Researcher: The target is a bacterial peptidase S24/S26A/S26B/S26C domain-containing protein: MLGKSKTYVLRVKGDSMIEDSVQDGDFIIVEEKNTANNGEMVIAMLNENEVTLKRYYREKDKIRLQPANQNLKPIFVQEENVKIQGIVIGLLRKFK

The starting antibody Fv, numbered sequentially along each chain, is: VH: EVQLVQSGAEVKKPGESLKISCKGSGYTFTKGRIGWVRQMPGKGLEWMGIISPVKDETRYSPSFQGQVTISADKSITTAYLQWSSLKASDTAMYYCARTNEYGSLAYWGQGTLVTVSS VL: DIVMTQTPLSSPVTLGQPASISCRSSQSLDYYNGVNFLSWLQQRPGQPPRLLIYDADTRDSGVPDRFSGSGAGTDFTLKISRVEAEDVGVYYCMQYKDYPLTFGGGTKVEIK

Modelled complex:
């Protein structure tokens, strides 16, 4: 599972990925990367100050950051306004 | 704050060359695309083209392809619009504008009036 | 190219009364799941354009709430709920779904 890339753990806040079974309070295992393939769950920074957890899709000259929550609209941003910080490769959930 | 400051008004003769500038400040220059918009006297807005400074990639409106050159110099955070040979019909106000993160033209320069007459 | 058509060309309005400006595109601006790439710009006399609304209905920062955008697909509307003297100018719609970016022909709002 873990290769030569750096990995780290983050605690999830919010419910934007609830339909992909990622809940508020879960811990995600993140592989540090600055690129993503379509459909990967990513940690992305918007506007140099906003971090978001979404599925990544490349569209024409924009990036679609897709929530897994039917109550939330996708975010479309120019490529230069999004920075991929890592790819989610695992999930840890504590039940106590 | 985001500011776009354009070079001053120009009075030129047909056949002369011209390069006008748009200096950006208050943001990371590679994080915004710079478009150029023409407004002929008493007329509406016309999109001429746009440059992505990070990609060094330029796109032109078909009406302006081959008529002007759009460029940028990241080291001094400046975009340019230039003509190799001006025509009287180039008399207009020229605006530069920067996109927001969603691609809309959100920040505008004060305009550069170009007058081309014999 | 996506052709943008605005109506009316001129909108004389009594101070304090509403104004409504229509913009129609030759192709749908709904890019994906109801996200429409349509902006409204205001150009006051002698000034550069100013962004009012983007994504059809989202006000830019610092834009008064008397300005609202609505519509989807090919039909969009800018409303000014109570026109003030400072609202005099020309209003343009702009699409940014596809290159080249294109503007409507403009609607002049003036006080009668």
């Amino acid at each position: 599972m873990l290769g030569k890339s750096k990995t780290y753990v983050l605690r999830v806040k919010g419910d934007s990925m609830i339909e992909d079974s990622v809940q508020d309070g879960d811990f995600i295992i993140v592989e540090e990367k600055n690129t993503a393939n379509n459909g990967e769950m990513v940690i992305a920074m918007l506007n140099e100050n906003e971090v978001t957890l979404k599925r990544y899709y490349r569209e024409k000259d924009k990036i679609r950051l897709q929530p897994a929550n039917q109550n939330l609209k996708p975010i479309f941003v120019q490529e230069e306004n999004v920075k991929i910080q890592g790819i989610v490769i695992g999930l840890l959930r504590k039940f106590k | 704050e985001v500011q776009l400051v354009q070079s001053g008004a120009e009075v030129k003769k047909p056949g002369e060359s011209l390069k006008i500038s748009c200096k950006g400040s208050g943001y990371t220059f590679t994080k915004g695309r710079i478009g150029w918009v023409r407004q002929m006297p008493g007329k509406g807005l016309e999109w001429m083209g746009i440059i992505s400074p990070v990609k060094d990639e330029t796109r032109y409106s078909p009406s302006f392809q081959g008529q002007v050159t759009i460029s940028a110099d990241k080291s001094i955070t400046t975009a340019y619009l230039q003509w190799s040979s001006l025509k009287a019909s180039d008399t207009a106000m020229y605006y530069c504008a920067r996109t927001n993160e969603y691609g809309s033209l959100a920040y505008w320069g004060q305009g550069t009036l170009v007058t081309v007459s014999s | 190219d996506i052709v943008m058509t605005q109506t009316p060309l001129s909108s004389p309005v009594t101070l304090g009364q509403p104004a409504s400006i229509s913009c129609r595109s030759s192709q749908s601006l709904d890019y994906y799941n109801g996200v429409n790439f349509l902006s409204w710009l205001q150009q006051r006399p002698g000034q550069p354009p100013r962004l009012l609304i983007y994504d059809a209905d989202t006000r830019d920062s610092g834009v008064p709430d008397r300005f609202s955008g609505s519509g989807a697909g090919t039909d969009f509307t800018l409303k000014i709920s109570r026109v003030e003297a400072e609202d005099v100018g020309v209003y343009y719609c702009m699409q940014y779904k596809d290159y080249p970016l294109t503007f409507g022909g403009g609607t002049k709002v003036e006080i009668k």

Modeller: Every structure and binding outcome here is predicted, and none is measured.

Researcher: How should VH V54Y rank against the starting design?

Modeller: Above it in predicted binding, so it becomes the baseline. Val54, in CDR-H2, rests against target Glu80. The larger tyrosine reaches Glu79 too, and that extra coverage may help.

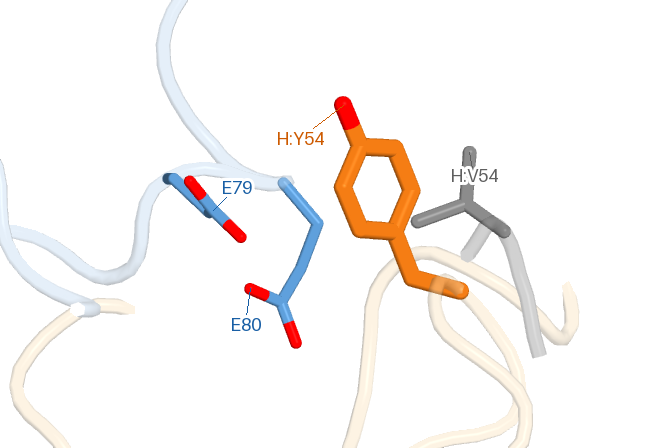
VH V54Y, with the old side chain gray, the new one orange, and target Glu79 and Glu80 blue. Only one of the repeated predictions is pictured each time, with dashes for its possible hydrogen bonds; a bond that most other predictions lack is treated as absent in the text.

Researcher: How does VH Y54F with VL F37Y stack up against that baseline?

Modeller: Behind it, by prediction. One ring loses a hydroxyl and the other gains one, yet VH 54 still meets target Glu79 and Glu80, and VL 37, in CDR-L1, still meets Lys62 and Phe76. These contacts don't explain the drop.

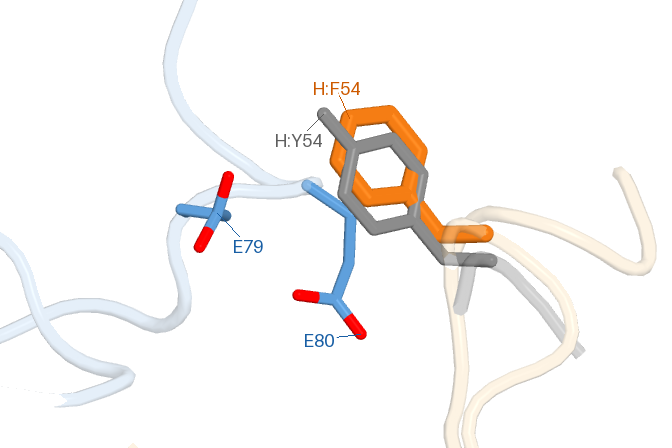
VH Y54F beside target Glu79 and Glu80.

Researcher: Is VH Y54V with VL Y32G positive, negative or null for affinity?

Modeller: Null is the prediction. VH Val54 gives up target Glu79, and glycine in CDR-L1 removes a ring lying against target Arg64, Pro74 and Phe76. New hydrogen bonds from the VL Tyr96 and Lys97 backbone to target Lys62 may compensate. The baseline stays.

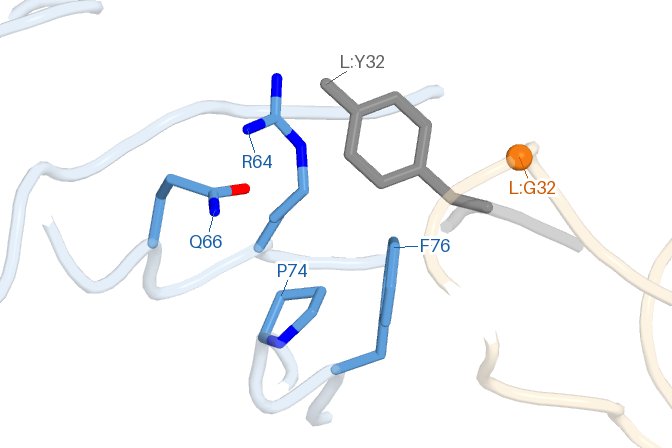
VL Y32G with target Arg64, Gln66, Pro74 and Phe76.

Researcher: Where does VH R33K/S52T rank?

Modeller: Below the baseline in modelled binding. Arg33, in CDR-H1, forms salt bridges with target Asp61 and Glu80. Lysine keeps the Glu80 bridge and bonds to Gln78 but loses Asp61, perhaps because one amine cannot span what arginine's broad guanidinium does. VH Thr99 and Asn100 also lose their hydrogen bonds to Gln78. VH 52 only grazes Glu80 either way, though its edit could contribute.

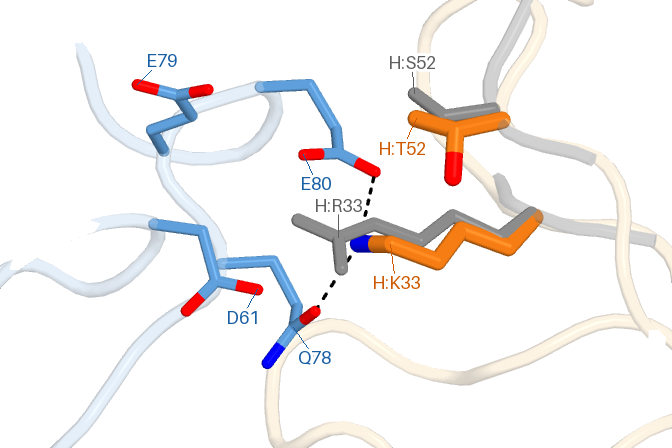
VH R33K/S52T with target Asp61, Gln78 and Glu80.

Researcher: How does VH R33E/G103P compare?

Modeller: Far behind in predicted binding, with no reliable placement on the target. Glutamate would bring negative charge toward target Asp61 and Glu80, while proline could distort CDR-H3 where Gly103 skims target Gln78. Both explanations are inferences.

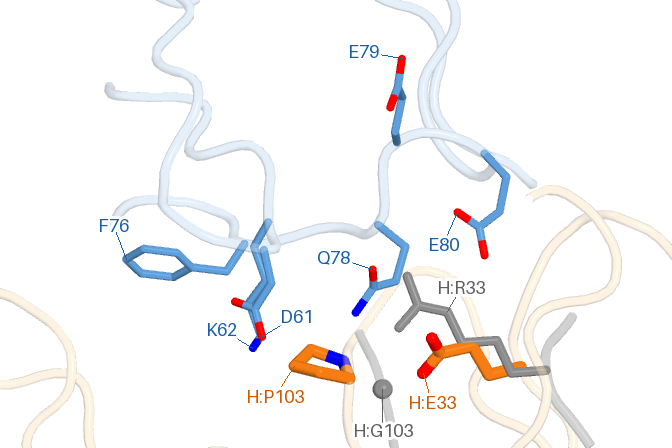
VH R33E/G103P with target Asp61, Lys62, Phe76, Gln78 and Glu80.

Researcher: How would you rate VH R33Y with VL Y31K?

Modeller: Strongly negative for predicted affinity. The edits remove both arginine's charge and the CDR-L1 tyrosine that hydrogen-bonds to target Glu59 and leans on Phe76. The modelled complex is too uncertain to show what the replacements do.

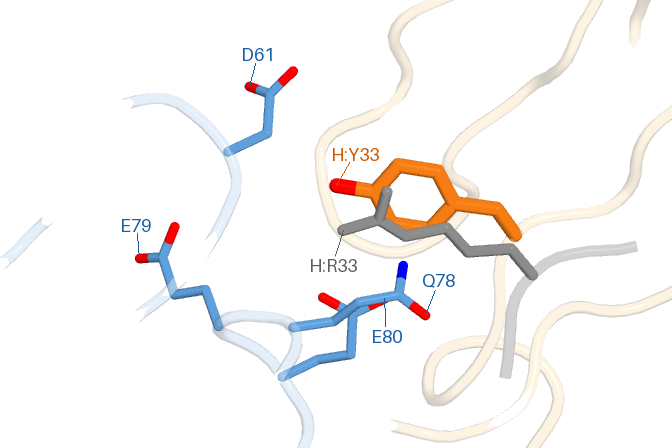
VH R33Y near target Asp61, Gln78 and Glu80.

Researcher: Where does VH R33S alone fall?

Modeller: Below the baseline, as computed. Short, neutral serine scarcely reaches target Glu80 and forms neither salt bridge. VH Lys55 switches from target Glu79 to Asp61, and VH Thr99 and Asn100 again release Gln78. This isolates Arg33's value and suggests it also steadies neighbouring contacts.

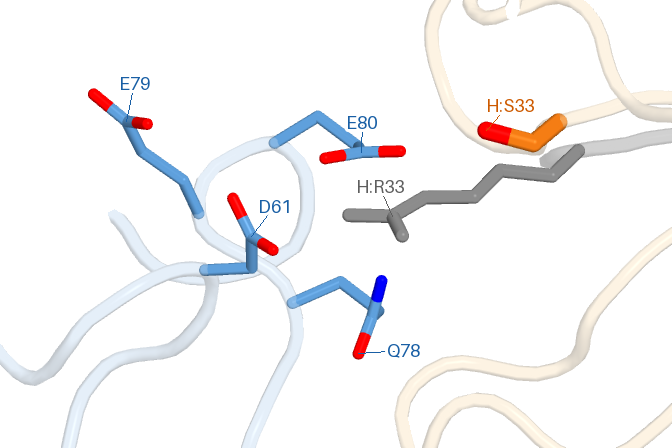
VH R33S with target Asp61, Gln78, Glu79 and Glu80.

Researcher: How does VH Y54A with VL N33K stack up?

Modeller: Roughly level in predicted binding, so neither is kept. VH Ala54 holds target Glu80 but loses Glu79. VL Asn33 touches target Pro74, whereas lysine finds no lasting partner. Those lost contacts appear dispensable here.

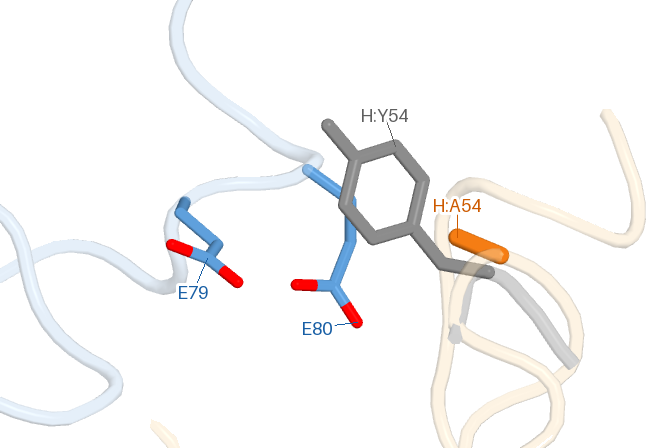
VH Y54A beside target Glu79 and Glu80.

Researcher: Is VL Y32S positive, negative or null?

Modeller: Most likely null, by prediction. Serine gives up the ring's contacts with target Arg64, Pro74 and Phe76, and VL Tyr31 loses its bond to Glu59. Meanwhile VL Asn33 settles against target Phe76 and the VL Tyr96 backbone bonds to Lys62. As with glycine, nearby residues seem to compensate.

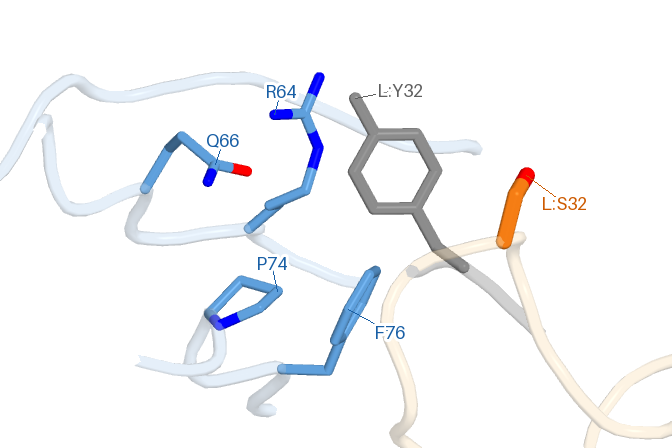
VL Y32S with target Arg64, Gln66, Pro74 and Phe76.

Researcher: How should VH Y54A/E101I be ranked?

Modeller: Above the baseline in predicted binding, and both edits carry forward. Ala54 again keeps only target Glu80. In CDR-H3, Glu101 lies against target Asn47 and Asn81; isoleucine trades Asn47 for Val77 and preserves the backbone hydrogen bond with Gln78. A nonpolar side chain plausibly suits Val77, and shedding negative charge may help near this acidic stretch.

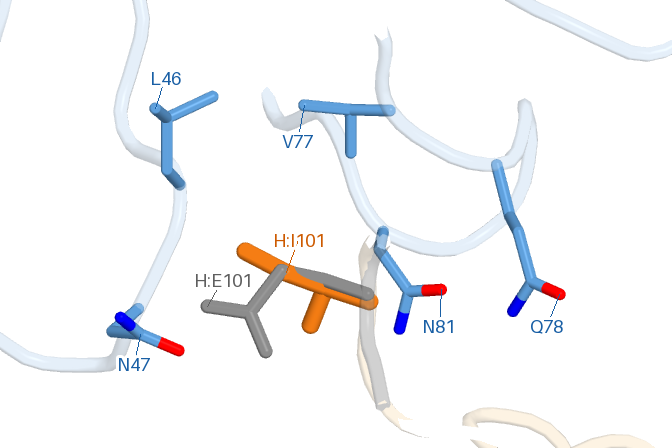
VH E101I among target Leu46, Asn47, Val77, Gln78 and Asn81.

Researcher: How does VH A54Y fare against this baseline?

Modeller: Roughly level, as modelled, so alanine stays. Tyrosine adds target Glu79 to the Glu80 contact without evident benefit in this setting. That points to E101I as the source of the previous trial's gain.

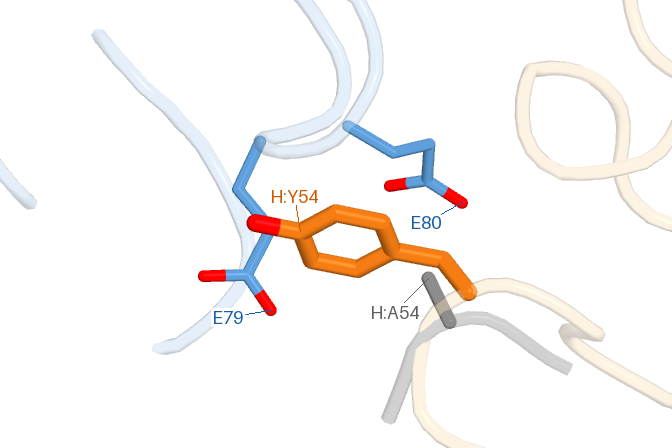
VH A54Y beside target Glu79 and Glu80.

Researcher: How do you rate VH R33K with VL Y31F?

Modeller: Negative for expected affinity. VH Lys33 again keeps target Glu80 but loses Asp61, while VH Ser52 and Ala54 lose Glu80 and Thr99 loses Gln78. VL Phe31 touches target Glu59 and Phe76 but lacks the hydroxyl that bonds to Glu59. Earlier trials make the arginine loss suspect, though this pair doesn't separate the edits.

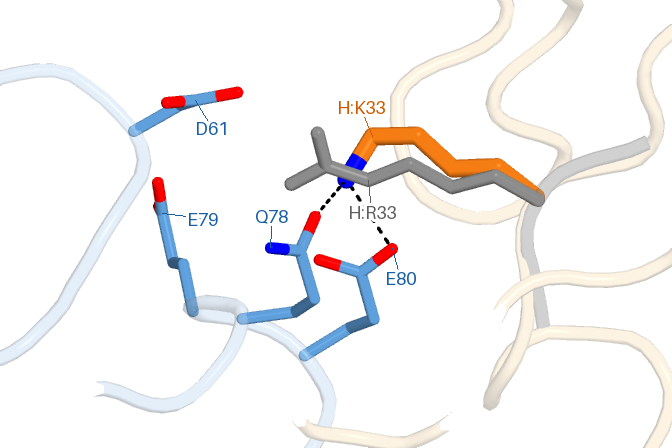
VH R33K with target Asp61, Gln78 and Glu80.

Researcher: Where does VH G32S with VL L29V rank?

Modeller: Below the baseline, by prediction. Neither original residue, in CDR-H1 or CDR-L1, consistently touches the target. VH Ser32 brushes target Gln78 and Glu80, VL Val29 stays clear, and VH Ala54 loses Glu80. Altered loop shape is possible, but the contacts give no firm explanation.

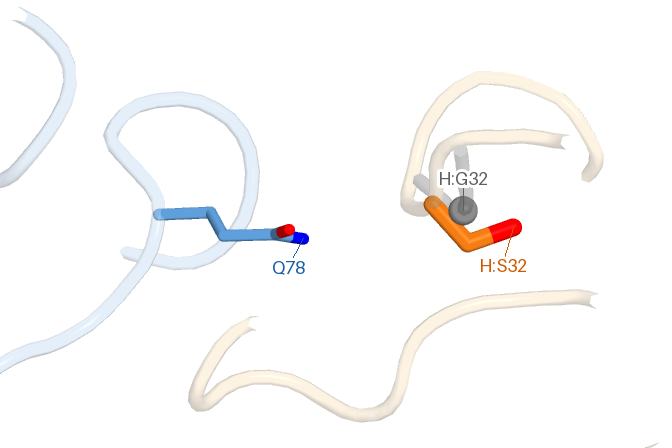
VH G32S near target Gln78.

Researcher: How does VH I101M with VL N33G stack up?

Modeller: Ahead in computed binding, making it the new baseline. Methionine retains isoleucine's contacts with target Val77, Asn81 and the Gln78 backbone, and its longer, flexible chain also reaches Asn47. VL 33 only skims target Lys73 and Pro74 before and after, while VL Tyr31 gains packing against Glu59 and VL Tyr32 loses Pro74. Better filling or a relaxed CDR-L1 could be responsible.

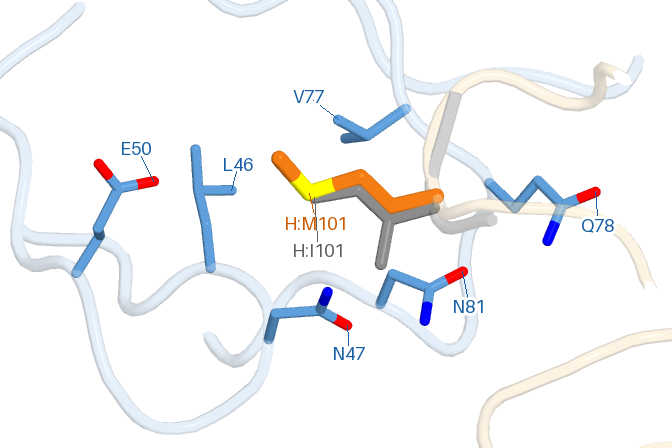
VH I101M among target Leu46, Asn47, Val77, Gln78 and Asn81.

Researcher: Is VH Y102W with VL Y31Q positive, negative or null?

Modeller: Negative, the predictions say. In CDR-H3, Tyr102 sits against target Val77, whereas bulkier tryptophan only grazes it and its neighbours, suggesting a poorer fit. VL Gln31 keeps the hydrogen bond to target Glu59 and the Phe76 contact but no longer packs against Glu59. Either edit may contribute.

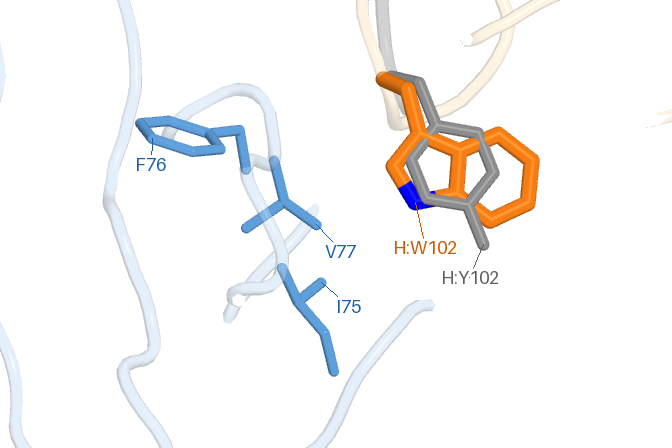
VH Y102W beside target Ile75, Phe76 and Val77.

Researcher: How should VL Y31L rank?

Modeller: Level with the baseline in modelled binding, so it isn't kept. Leucine still covers target Phe76 but cannot hydrogen-bond to Glu59. VL Tyr32 takes over that bond, which may explain the tolerance.

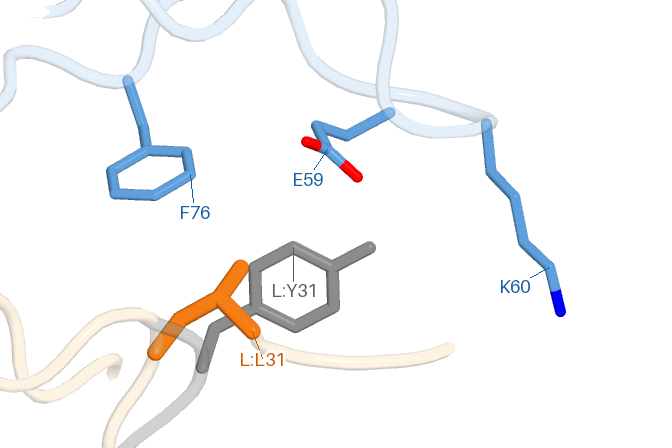
VL Y31L with target Glu59, Lys60 and Phe76.

Researcher: How does VL Y99R compare?

Modeller: Roughly level by prediction, and the baseline stands. Tyr99, in CDR-L3, hardly reaches target Asp61, and arginine makes no stable contact despite its complementary charge. Elsewhere, VH Met101 gains target Leu46 while VL Asp55 loses its salt bridge to Lys73, changes that may cancel.

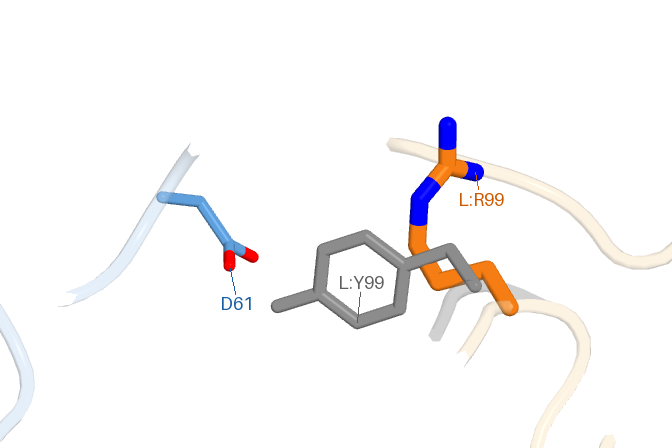
VL Y99R near target Asp61.

Researcher: Which design is best overall?

Modeller: The one carrying VH V54A/E101M and VL N33G, predicted to bind far better than the start: VH: EVQLVQSGAEVKKPGESLKISCKGSGYTFTKGRIGWVRQMPGKGLEWMGIISPAKDETRYSPSFQGQVTISADKSITTAYLQWSSLKASDTAMYYCARTNMYGSLAYWGQGTLVTVSS VL: DIVMTQTPLSSPVTLGQPASISCRSSQSLDYYGGVNFLSWLQQRPGQPPRLLIYDADTRDSGVPDRFSGSGAGTDFTLKISRVEAEDVGVYYCMQYKDYPLTFGGGTKVEIK

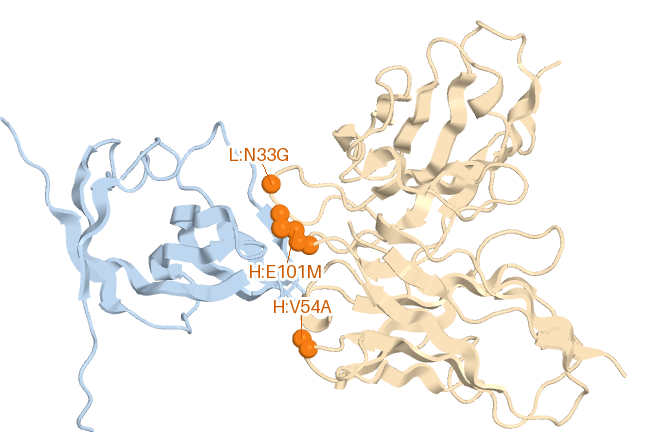
The final complex, with the target pale blue, the binder pale orange, and side chains that differ from the start as orange spheres.

Researcher: What does this target want from a binder?

Modeller: The predictions favor arginine at VH 33, against target Gln78 and Glu80, although its earlier Asp61 bridge is absent from the final model. Around it, VH Ser52 bonds to Glu80, Lys55 pairs with Glu79, and Thr99 and Asn100 bond to Gln78. Near target Val77, they favor a nonpolar side chain at VH 101, methionine or isoleucine, alongside Tyr102.

VL covers target Phe76 with Tyr31, Tyr32, Val35 and Phe37, while its Asp55 and Asp98 pair with target Lys73 and Lys60. Leucine is tolerated at VL 31 and small residues at VL 32, and alanine or tyrosine serves at VH 54.

Above all, the predictions argue against replacing VH Arg33. They also disfavor VH Y54F with VL F37Y, VH G32S with VL L29V, and VH Y102W with VL Y31Q, though only as pairs.